# Side-chain choices in a minibinder against cytochrome c

The target was cytochrome c from Burkholderiaceae.

Target sequence: MNALSRLVRTLRQHGLPILLLACGAASARAQTIDNARALQNYTLNCMGCHSPTGAGVAGKIPPLRHALGYFMHLPQGREFAVRVPGASNSALDDSELAEVVNWLLISYNREELPADFRPYTAEEVARLRRPALAEVAQRRAHLVEMLHRQGITDVKPSY

Starting binder sequence: NKIERLIKNLLKAADNFYKGGDPEKDVEKLKKAARDLFKQKSEDYGAEIVGLMDELFKGGGSKAAIVKYVLLSIKAFIIELEAANQ

Structure prediction before any mutation:
């Protein structure tokens, strides 16, 4: 056990709780979704197609609830979620879109998200958001196939 | 019929909330009318819709946004009723 290891343990015993509290407060504030703002933006920009609960419309509009979170297991899925025309072409700025999508993922997809899920940032949305996808149903079906090959089989290609 | 009456009551409560001068009082009437309608699908569905309305109101959502939430919820309810009758 070297001096560095003892120093780390000492800091964890006496300084780490304070540092963790400070990091936790900063992280909580930086990662806090304004649920009411996100819900208002969902209502104004998404709900007309995806319904109040994110269930979509069978055979017509894919669900967001218990569905969108599976795509977060793929980098291509993170891109897909913000490039669908309803998201890409919305009036929301990149920060607002990130907030709504994070809200949808956390509120409707908790069980489906990868354990290491990182929320979107405005910067990531800016990089990924455009151009809007033209062949959404085909892209979605391709991503479902990729997920199935990874053993994620609960996500369905049809809806 | 009963569903039509409940929809009309909810639309009236939404109009009163939008035009009214006492949003705290008017939103409670709106939530009651919404629960009366949406519990016809299930108690849990009614509770979820009302809970989201309450979160939107308490979080500073505009009257227009709350009324739109109500109108879109009615639309979704009608679509689901029509699908269930097929």
């Amino acid at each position: 056990m070297n001096a560095l290891s003892r120093l780390v343990r000492t800091l964890r015993q006496h300084g780490l709780p304070i540092l963790l509290l400070a990091c936790g407060a900063a992280s909580a504030r930086a990662q806090t979704i304004d649920n009411a703002r996100a819900l208002q933006n969902y209502t104004l920009n998404c709900m007309g197609c995806h319904s109040p609960t994110g269930a979509g419309v069978a055979g017509k509009i894919p669900p967001l609830r218990h569905a969108l979170g599976y795509f977060m297991h793929l980098p291509q899925g993170r891109e897909f979620a913000v490039r669908v025309p309803g998201a890409s072409n919305s009036a929301l700025d990149d920060s607002e879109l990130a907030e709504v999508v994070n809200w949808l993922l956390i509120s409707y997809n908790r069980e489906e998200l990868p354990a290491d899920f990182r929320p979107y940032t405005a910067e990531e949305v800016a990089r990924l958001r455009r151009p809007a996808l033209a062949e959404v149903a085909q892209r979605r079906a391709h991503l479902v196939e990729m997920l199935h090959r990874q053993g994620i089989t609960d996500v369905k290609p049809s809806y | 019929n009963k569903i039509e009456r409940l929809i009309k009551n909810l639309l009236k409560a939404a109009d009163n909330f939008y035009k009214g001068g006492d949003p705290e009082k008017d939103v409670e009437k709106l939530k009651k009318a919404a629960r009366d309608l949406f519990k016809q699908k299930s108690e849990d569905y009614g509770a979820e819709i009302v809970g989201l309305m309450d979160e939107l109101f308490k979080g500073g959502g505009s009257k227009a946004a709350i009324v739109k939430y109500v109108l879109l919820s009615i639309k979704a309810f009608i679509i689901e009723l029509e699908a269930a009758n097929q």

All structures and binding outcomes described here were predicted by computation, and none was measured.

## The facing surfaces of binder helices 3 and 4

Swapping in L52M/G61H was predicted to give a far weaker binder than the starting design, which served as the first baseline. Binder L52, in helix 3, had rested against target L39, while G61, in the following loop, had only grazed target Q40. The mutant could not be placed reliably on the target, so its contacts were unknown. Flexible methionine may have fitted less well than leucine, or histidine may have crowded the loop, but the two effects could not be separated.

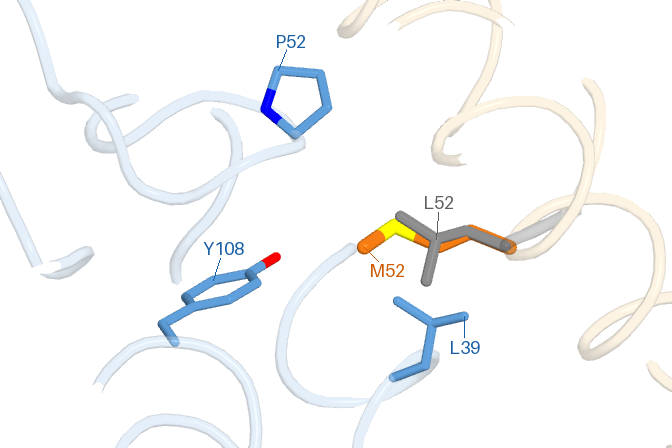
L52M near target L39, P52 and Y108, with the old side chain in gray, the new one in orange and target residues in blue. In every panel, a dashed line is a polar contact in that particular model; some don't hold up in repeat predictions, and the text doesn't count them.

The L72W substitution sharply reduced predicted affinity. Binder L72, in helix 4, had lain against target M47, a pairing of two nonpolar side chains. With tryptophan there, no dependable binding arrangement emerged. Tryptophan is also hydrophobic, so the likely difficulty was shape: its broad, rigid ring may not have fitted the space that held leucine.

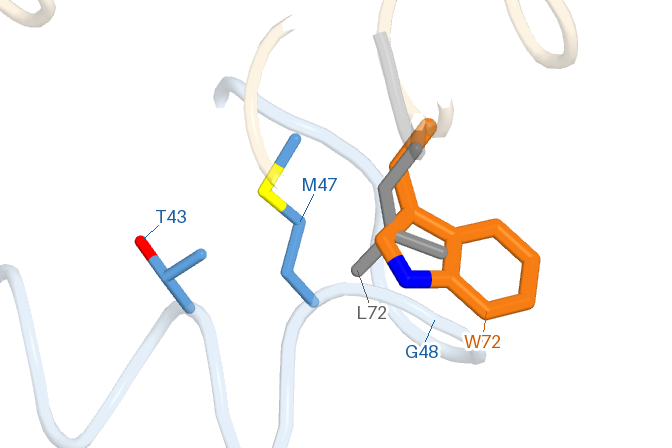
L72W beside target T43, M47 and G48.

With A65P/L72E included, the binder was expected to fall far short of the baseline. Binder A65 had touched target Q40, and L72 had covered target M47, but the mutant's position on the target was uncertain. Either substitution could have been responsible. Proline restricts the backbone and might have disturbed the early part of helix 4, while glutamate would pay a cost for shedding water next to a nonpolar methionine.

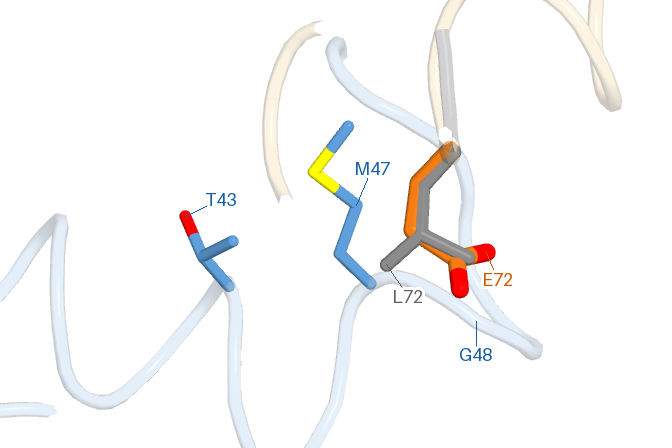
L72E with target T43, M47 and G48, shown with the mutant laid onto the earlier design's pose.

For G59F/K75G, the prediction was a large loss of affinity. Binder G59, at the end of helix 3, had only brushed target A36, and K75 in helix 4 had been equally marginal against target G48. There was no trustworthy model of the mutant complex, and such faint original contacts explained little. Phenylalanine may have needed more room than was available, or glycine may have loosened helix 4.

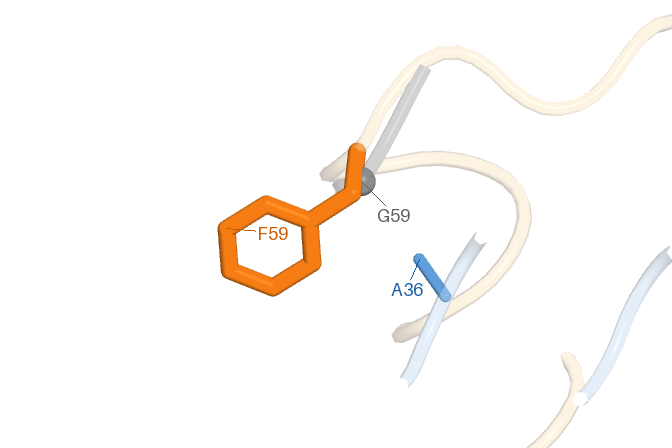
G59F next to target A36.

Swapping in E48D left a far weaker binder in the prediction. Binder E48, in helix 3, had leaned on target T53 and formed a salt bridge with target R65, whereas the mutant had no well-defined placement. Aspartate keeps the negative charge but is shorter by a methylene group. The result suggested that charge alone was insufficient, and that the side chain also needed the length to reach its partner.

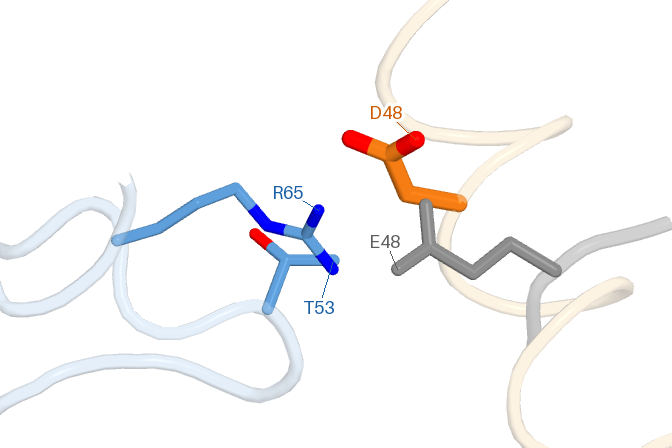
E48D with target T53 and R65.

## Binder loop position 61 and the flanking helices

The G61R substitution greatly enhanced predicted affinity. Where glycine had scarcely reached target Q40, arginine extended from the binder loop to lie against A36, R37 and Q40 on a target helix. Binder Y69 also gained a hydrogen bond to the backbone of target P52. Since target R37 is itself positive, the benefit probably came from the surface covered by the long side chain more than from charge attraction. G61R was carried forward in the new baseline.

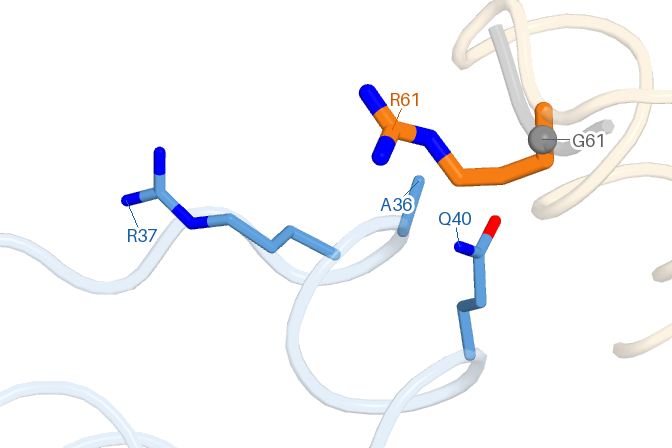
G61R alongside target A36, R37 and Q40.

With Q40E/L72A included, the binder was predicted to underperform this baseline by a wide margin. The binder's own Q40, in helix 2, had no persistent target contact before or after substitution, and A72 still touched target M47 as leucine had. The contact partners therefore did not explain the loss. Alanine may have covered the methionine less fully, although an effect of the added negative charge could not be excluded.

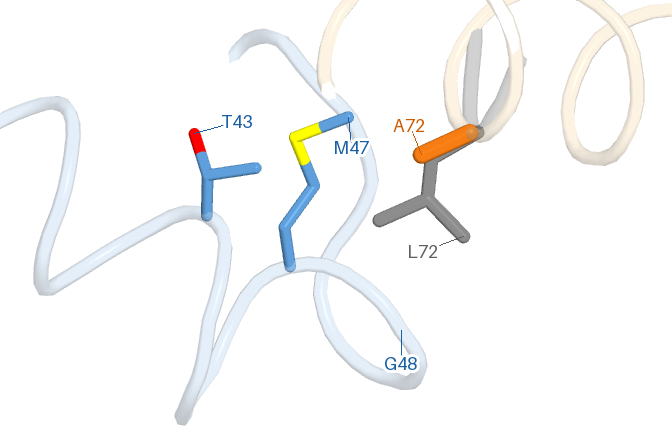
L72A near target T43, M47 and G48.

As for L52F/L72W, the pair severely weakened computed affinity. The binder leucines had met target L39 and M47, respectively, and with aromatic rings in their places the complex could not be modelled with confidence. L72W alone had already been very damaging in the starting design and might have accounted for the whole loss. This mutant thus said little about phenylalanine at position 52.

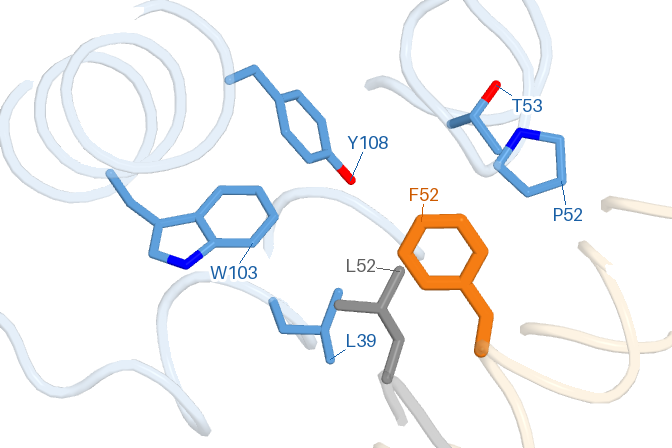
L52F among target L39, P52, T53, W103 and Y108.

Swapping in A76W left predicted binding about as good as the baseline's. Binder A76, in helix 4, had contacted only target P52. Tryptophan spread across target loop residues G48, C49, S51, P52 and V57 and hydrogen-bonded to the backbone of target M47. Elsewhere, binder R61 gained a hydrogen bond to target Q40 and binder L72 reached target T43, but binder Y69 lost its hydrogen bond to the backbone of target P52. Gains and losses may have cancelled, a reminder that a larger footprint need not mean a better design. The baseline stayed as it was.

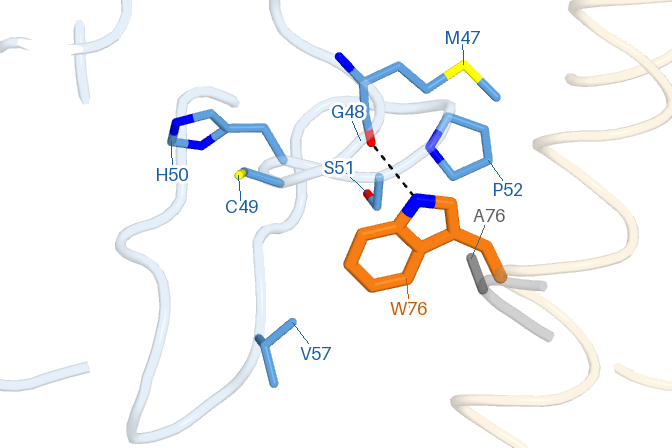
A76W with target M47, G48, C49, H50, S51, P52 and V57.

## Around the target helix from N35 to L44

The E55P substitution reduced modelled affinity drastically. Binder E55 had sat against target N35 and A36, and no reliable arrangement was found once it became proline. Position 55 lay within helix 3, where each backbone amide normally donates a hydrogen bond to the preceding turn. Proline cannot do so, and it probably distorted the helix that also presented binder E48 and L52.

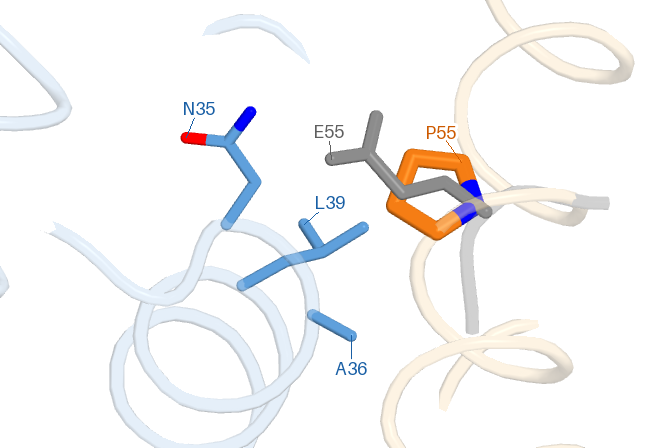
E55P near target N35, A36 and L39, with the mutant superimposed on the earlier design's pose.

A binder carrying L52I was expected to trail far behind the baseline. Leucine had contacted target L39, but the placement of the isoleucine mutant was unresolved. These side chains are isomers of similar hydrophobicity, and isoleucine branches closer to the backbone. The position therefore seemed to depend on leucine's particular shape. That reading also fitted the methionine and phenylalanine mutants, although each of those had carried another substitution.

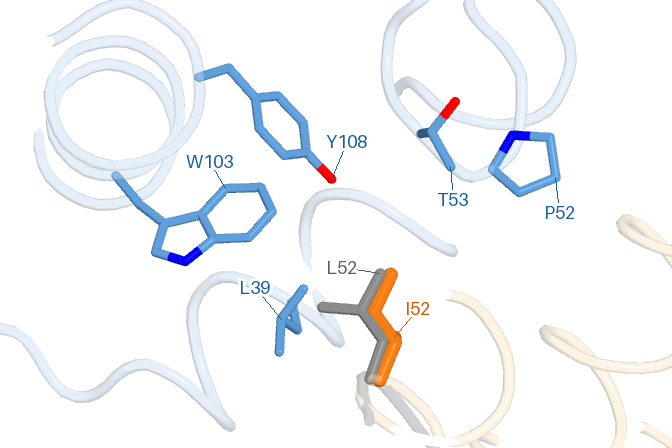
L52I with target L39, P52, T53, W103 and Y108.

For R61L, the calculation indicated much weaker affinity. Binder R61 had stretched along target A36, R37 and Q40, while the leucine mutant gave no convincing complex. Merely having a side chain larger than glycine's was apparently not enough. A long, flexible chain with a polar tip probably suited this largely polar patch better than a shorter, branched hydrocarbon did.

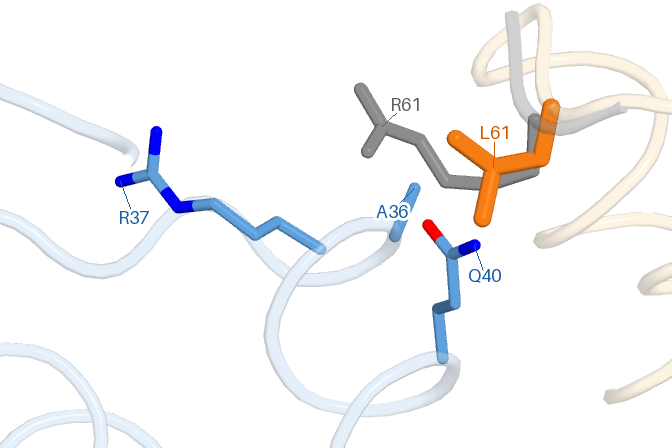
R61L beside target A36, R37 and Q40.

Swapping in A65L/A76W produced a stronger predicted binder. In helix 4, A65 had touched only target Q40, whereas L65 also reached target T43 and L44. Binder W76 again went beyond alanine's contact with target P52 to cover G48, C49, S51 and V57 and to hydrogen-bond with the M47 backbone. Binder Y45 picked up contact with target T53, and R61 gained a hydrogen bond to target Q40. In exchange, binder L56 parted from target Q40, binder R61 parted from target R37, and binder Y69 lost its hydrogen bond to target P52.

Because A76W alone had been about neutral on the same baseline, the comparison pointed to A65L, plausibly through fuller nonpolar packing against the target helix. A65L was not tested alone, so its benefit might have depended on the tryptophan. Both substitutions joined G61R in the baseline.

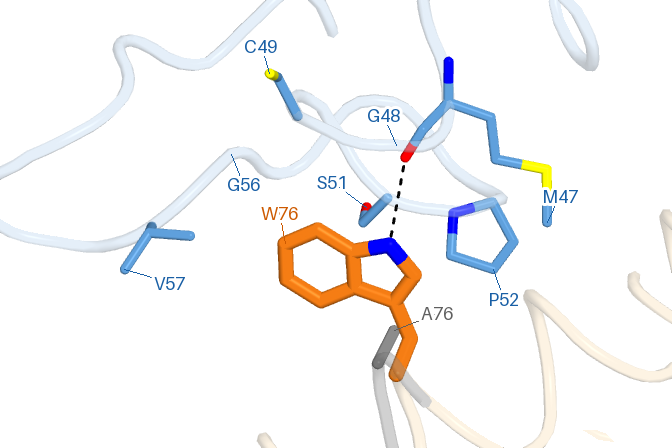
A76W with target M47, G48, C49, S51, P52, G56 and V57.

The Y69L substitution cut predicted affinity steeply. Binder Y69, in helix 4, had bridged target T43 and M47, where the target helix gave way to a loop. Leucine kept no lasting contact with the target, and the binder shifted position. Tyrosine's reach and flat ring may have helped to set the binder's orientation in a way that a shorter aliphatic side chain could not.

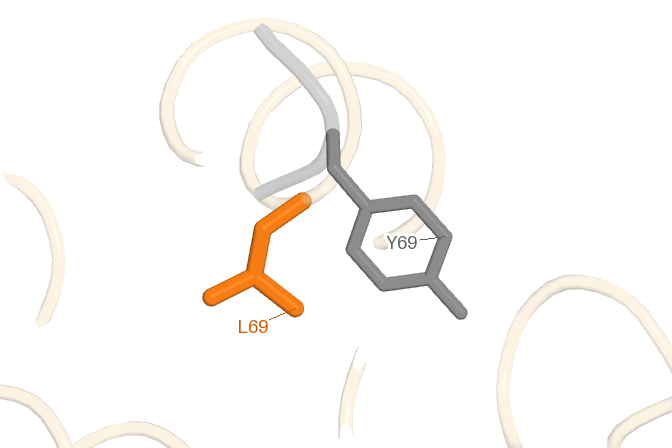
Y69L with the old binder laid onto the new pose and no target residue close enough to be drawn.

With E55L included, the binder was predicted to outbind the baseline by a large margin. In that baseline, binder E55 had touched and hydrogen-bonded to target N35. Leucine gave up the hydrogen bond but nestled against target N35, A36 and L39. Binder Y69 also gained contact with target P52, while W76 traded target G48 and V57 for contact with H50 and a hydrogen bond to its backbone.

Leucine probably extended the hydrophobic patch that binder L52 and L56 formed around target L39. Unlike the proline tried at this position, it is also well suited to a helix. E55L was added to the baseline.

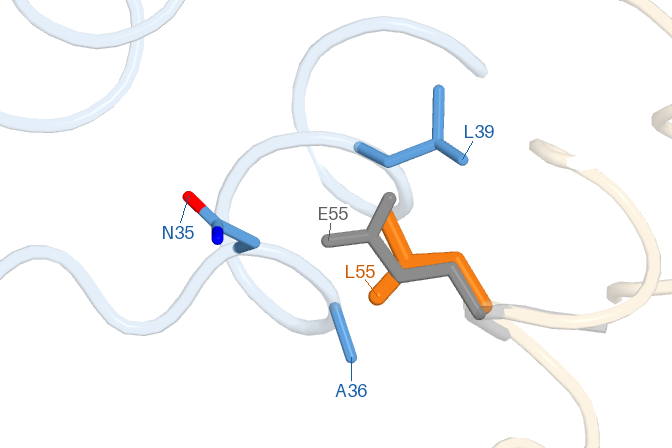
E55L next to target N35, A36 and L39.

## Binder helix 1 and the ends of the interface

In the case of R5K, predicted affinity stayed about where it was. Binder position 5 lay in helix 1, and neither arginine nor lysine made sustained contact with the target. An exchange that preserved charge away from the interface presumably had little to disturb. The baseline kept R5.

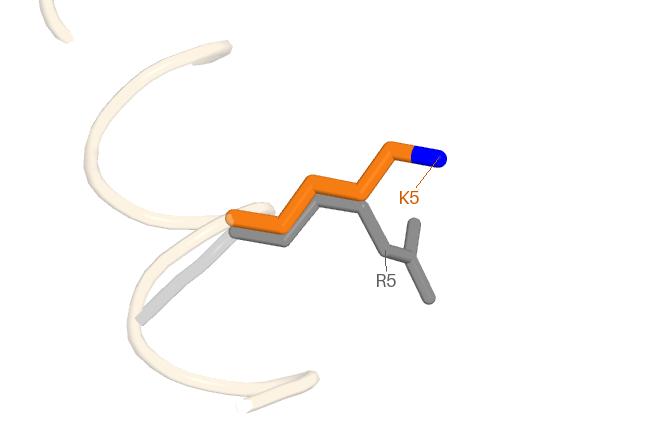
R5K, with no target residue near enough to be shown.

Swapping in Y45F left a weaker predicted binder, although the drop was smaller than the earlier losses. Both rings, projecting from binder helix 3, rested on target T53, so the contacts did not account for the difference. The missing hydroxyl group may have helped through interactions with water or nearby polar groups, but no hydrogen bond to the target had been identified for it. Y45 was retained.

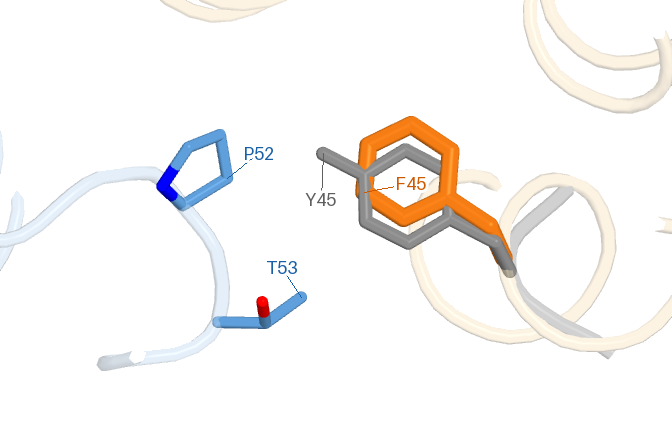
Y45F near target P52 and T53.

The R61K/L65I substitutions together were roughly neutral for computed affinity. Binder R61 had contacted target A36 and Q40 and hydrogen-bonded to the latter, whereas lysine lay against target A36 and R37. Binder I65 kept leucine's contacts with target Q40 and L44 but lost T43. Preserving a long positive chain and a branched nonpolar one appeared sufficient, though opposing effects could have cancelled. Neither substitution was carried forward.

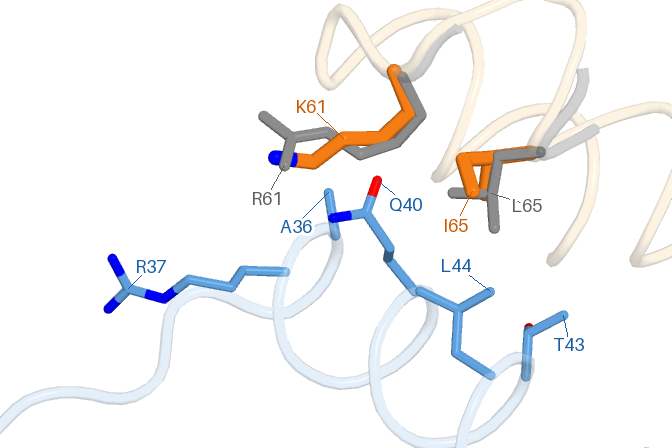
R61K/L65I with target A36, R37, Q40, T43 and L44.

## The whole interface

The best design overall carried E55L/G61R/A65L/A76W. It was predicted to bind far better than the starting design, and its interface was modelled with confidence.

Final binder sequence: NKIERLIKNLLKAADNFYKGGDPEKDVEKLKKAARDLFKQKSEDYGAEIVGLMDLLFKGGRSKALIVKYVLLSIKWFIIELEAANQ

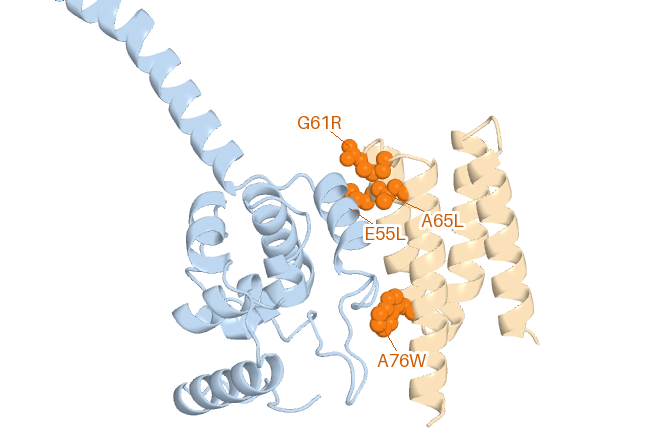
The final complex, with the target in pale blue, the binder in pale orange and the side chains that differ from the start as orange spheres.

Along the target helix, the predictions favored aliphatic side chains: binder L52, L55 and L56 around target L39, and L65 against target Q40, T43 and L44. Beside them, binder loop position 61 did best with a long, positively charged residue. Arginine served there, and lysine was comparable when paired with isoleucine at 65.

Toward the target loops, the predictions favored binder Y69 and L72 over target M47, tyrosine at binder position 45 against target T53, and glutamate at binder position 48 within reach of target R65. Binder I49 against target P52, K68 against target L44 and K75 hydrogen-bonded to the backbone of target G48 also formed part of the interface, although none was varied alone. Binder position 76 accommodated tryptophan along the target loop, without a clear benefit by itself.

The predictions argued against shortening binder E48, moving the branch of L52, removing the hydroxyl of Y45, placing leucine at 61 or 69, enlarging L72 to tryptophan, or putting proline within helix 3. Overall, they favored keeping the shapes of the established contact residues while adding nonpolar packing and a long, polar-tipped side chain along the target helix.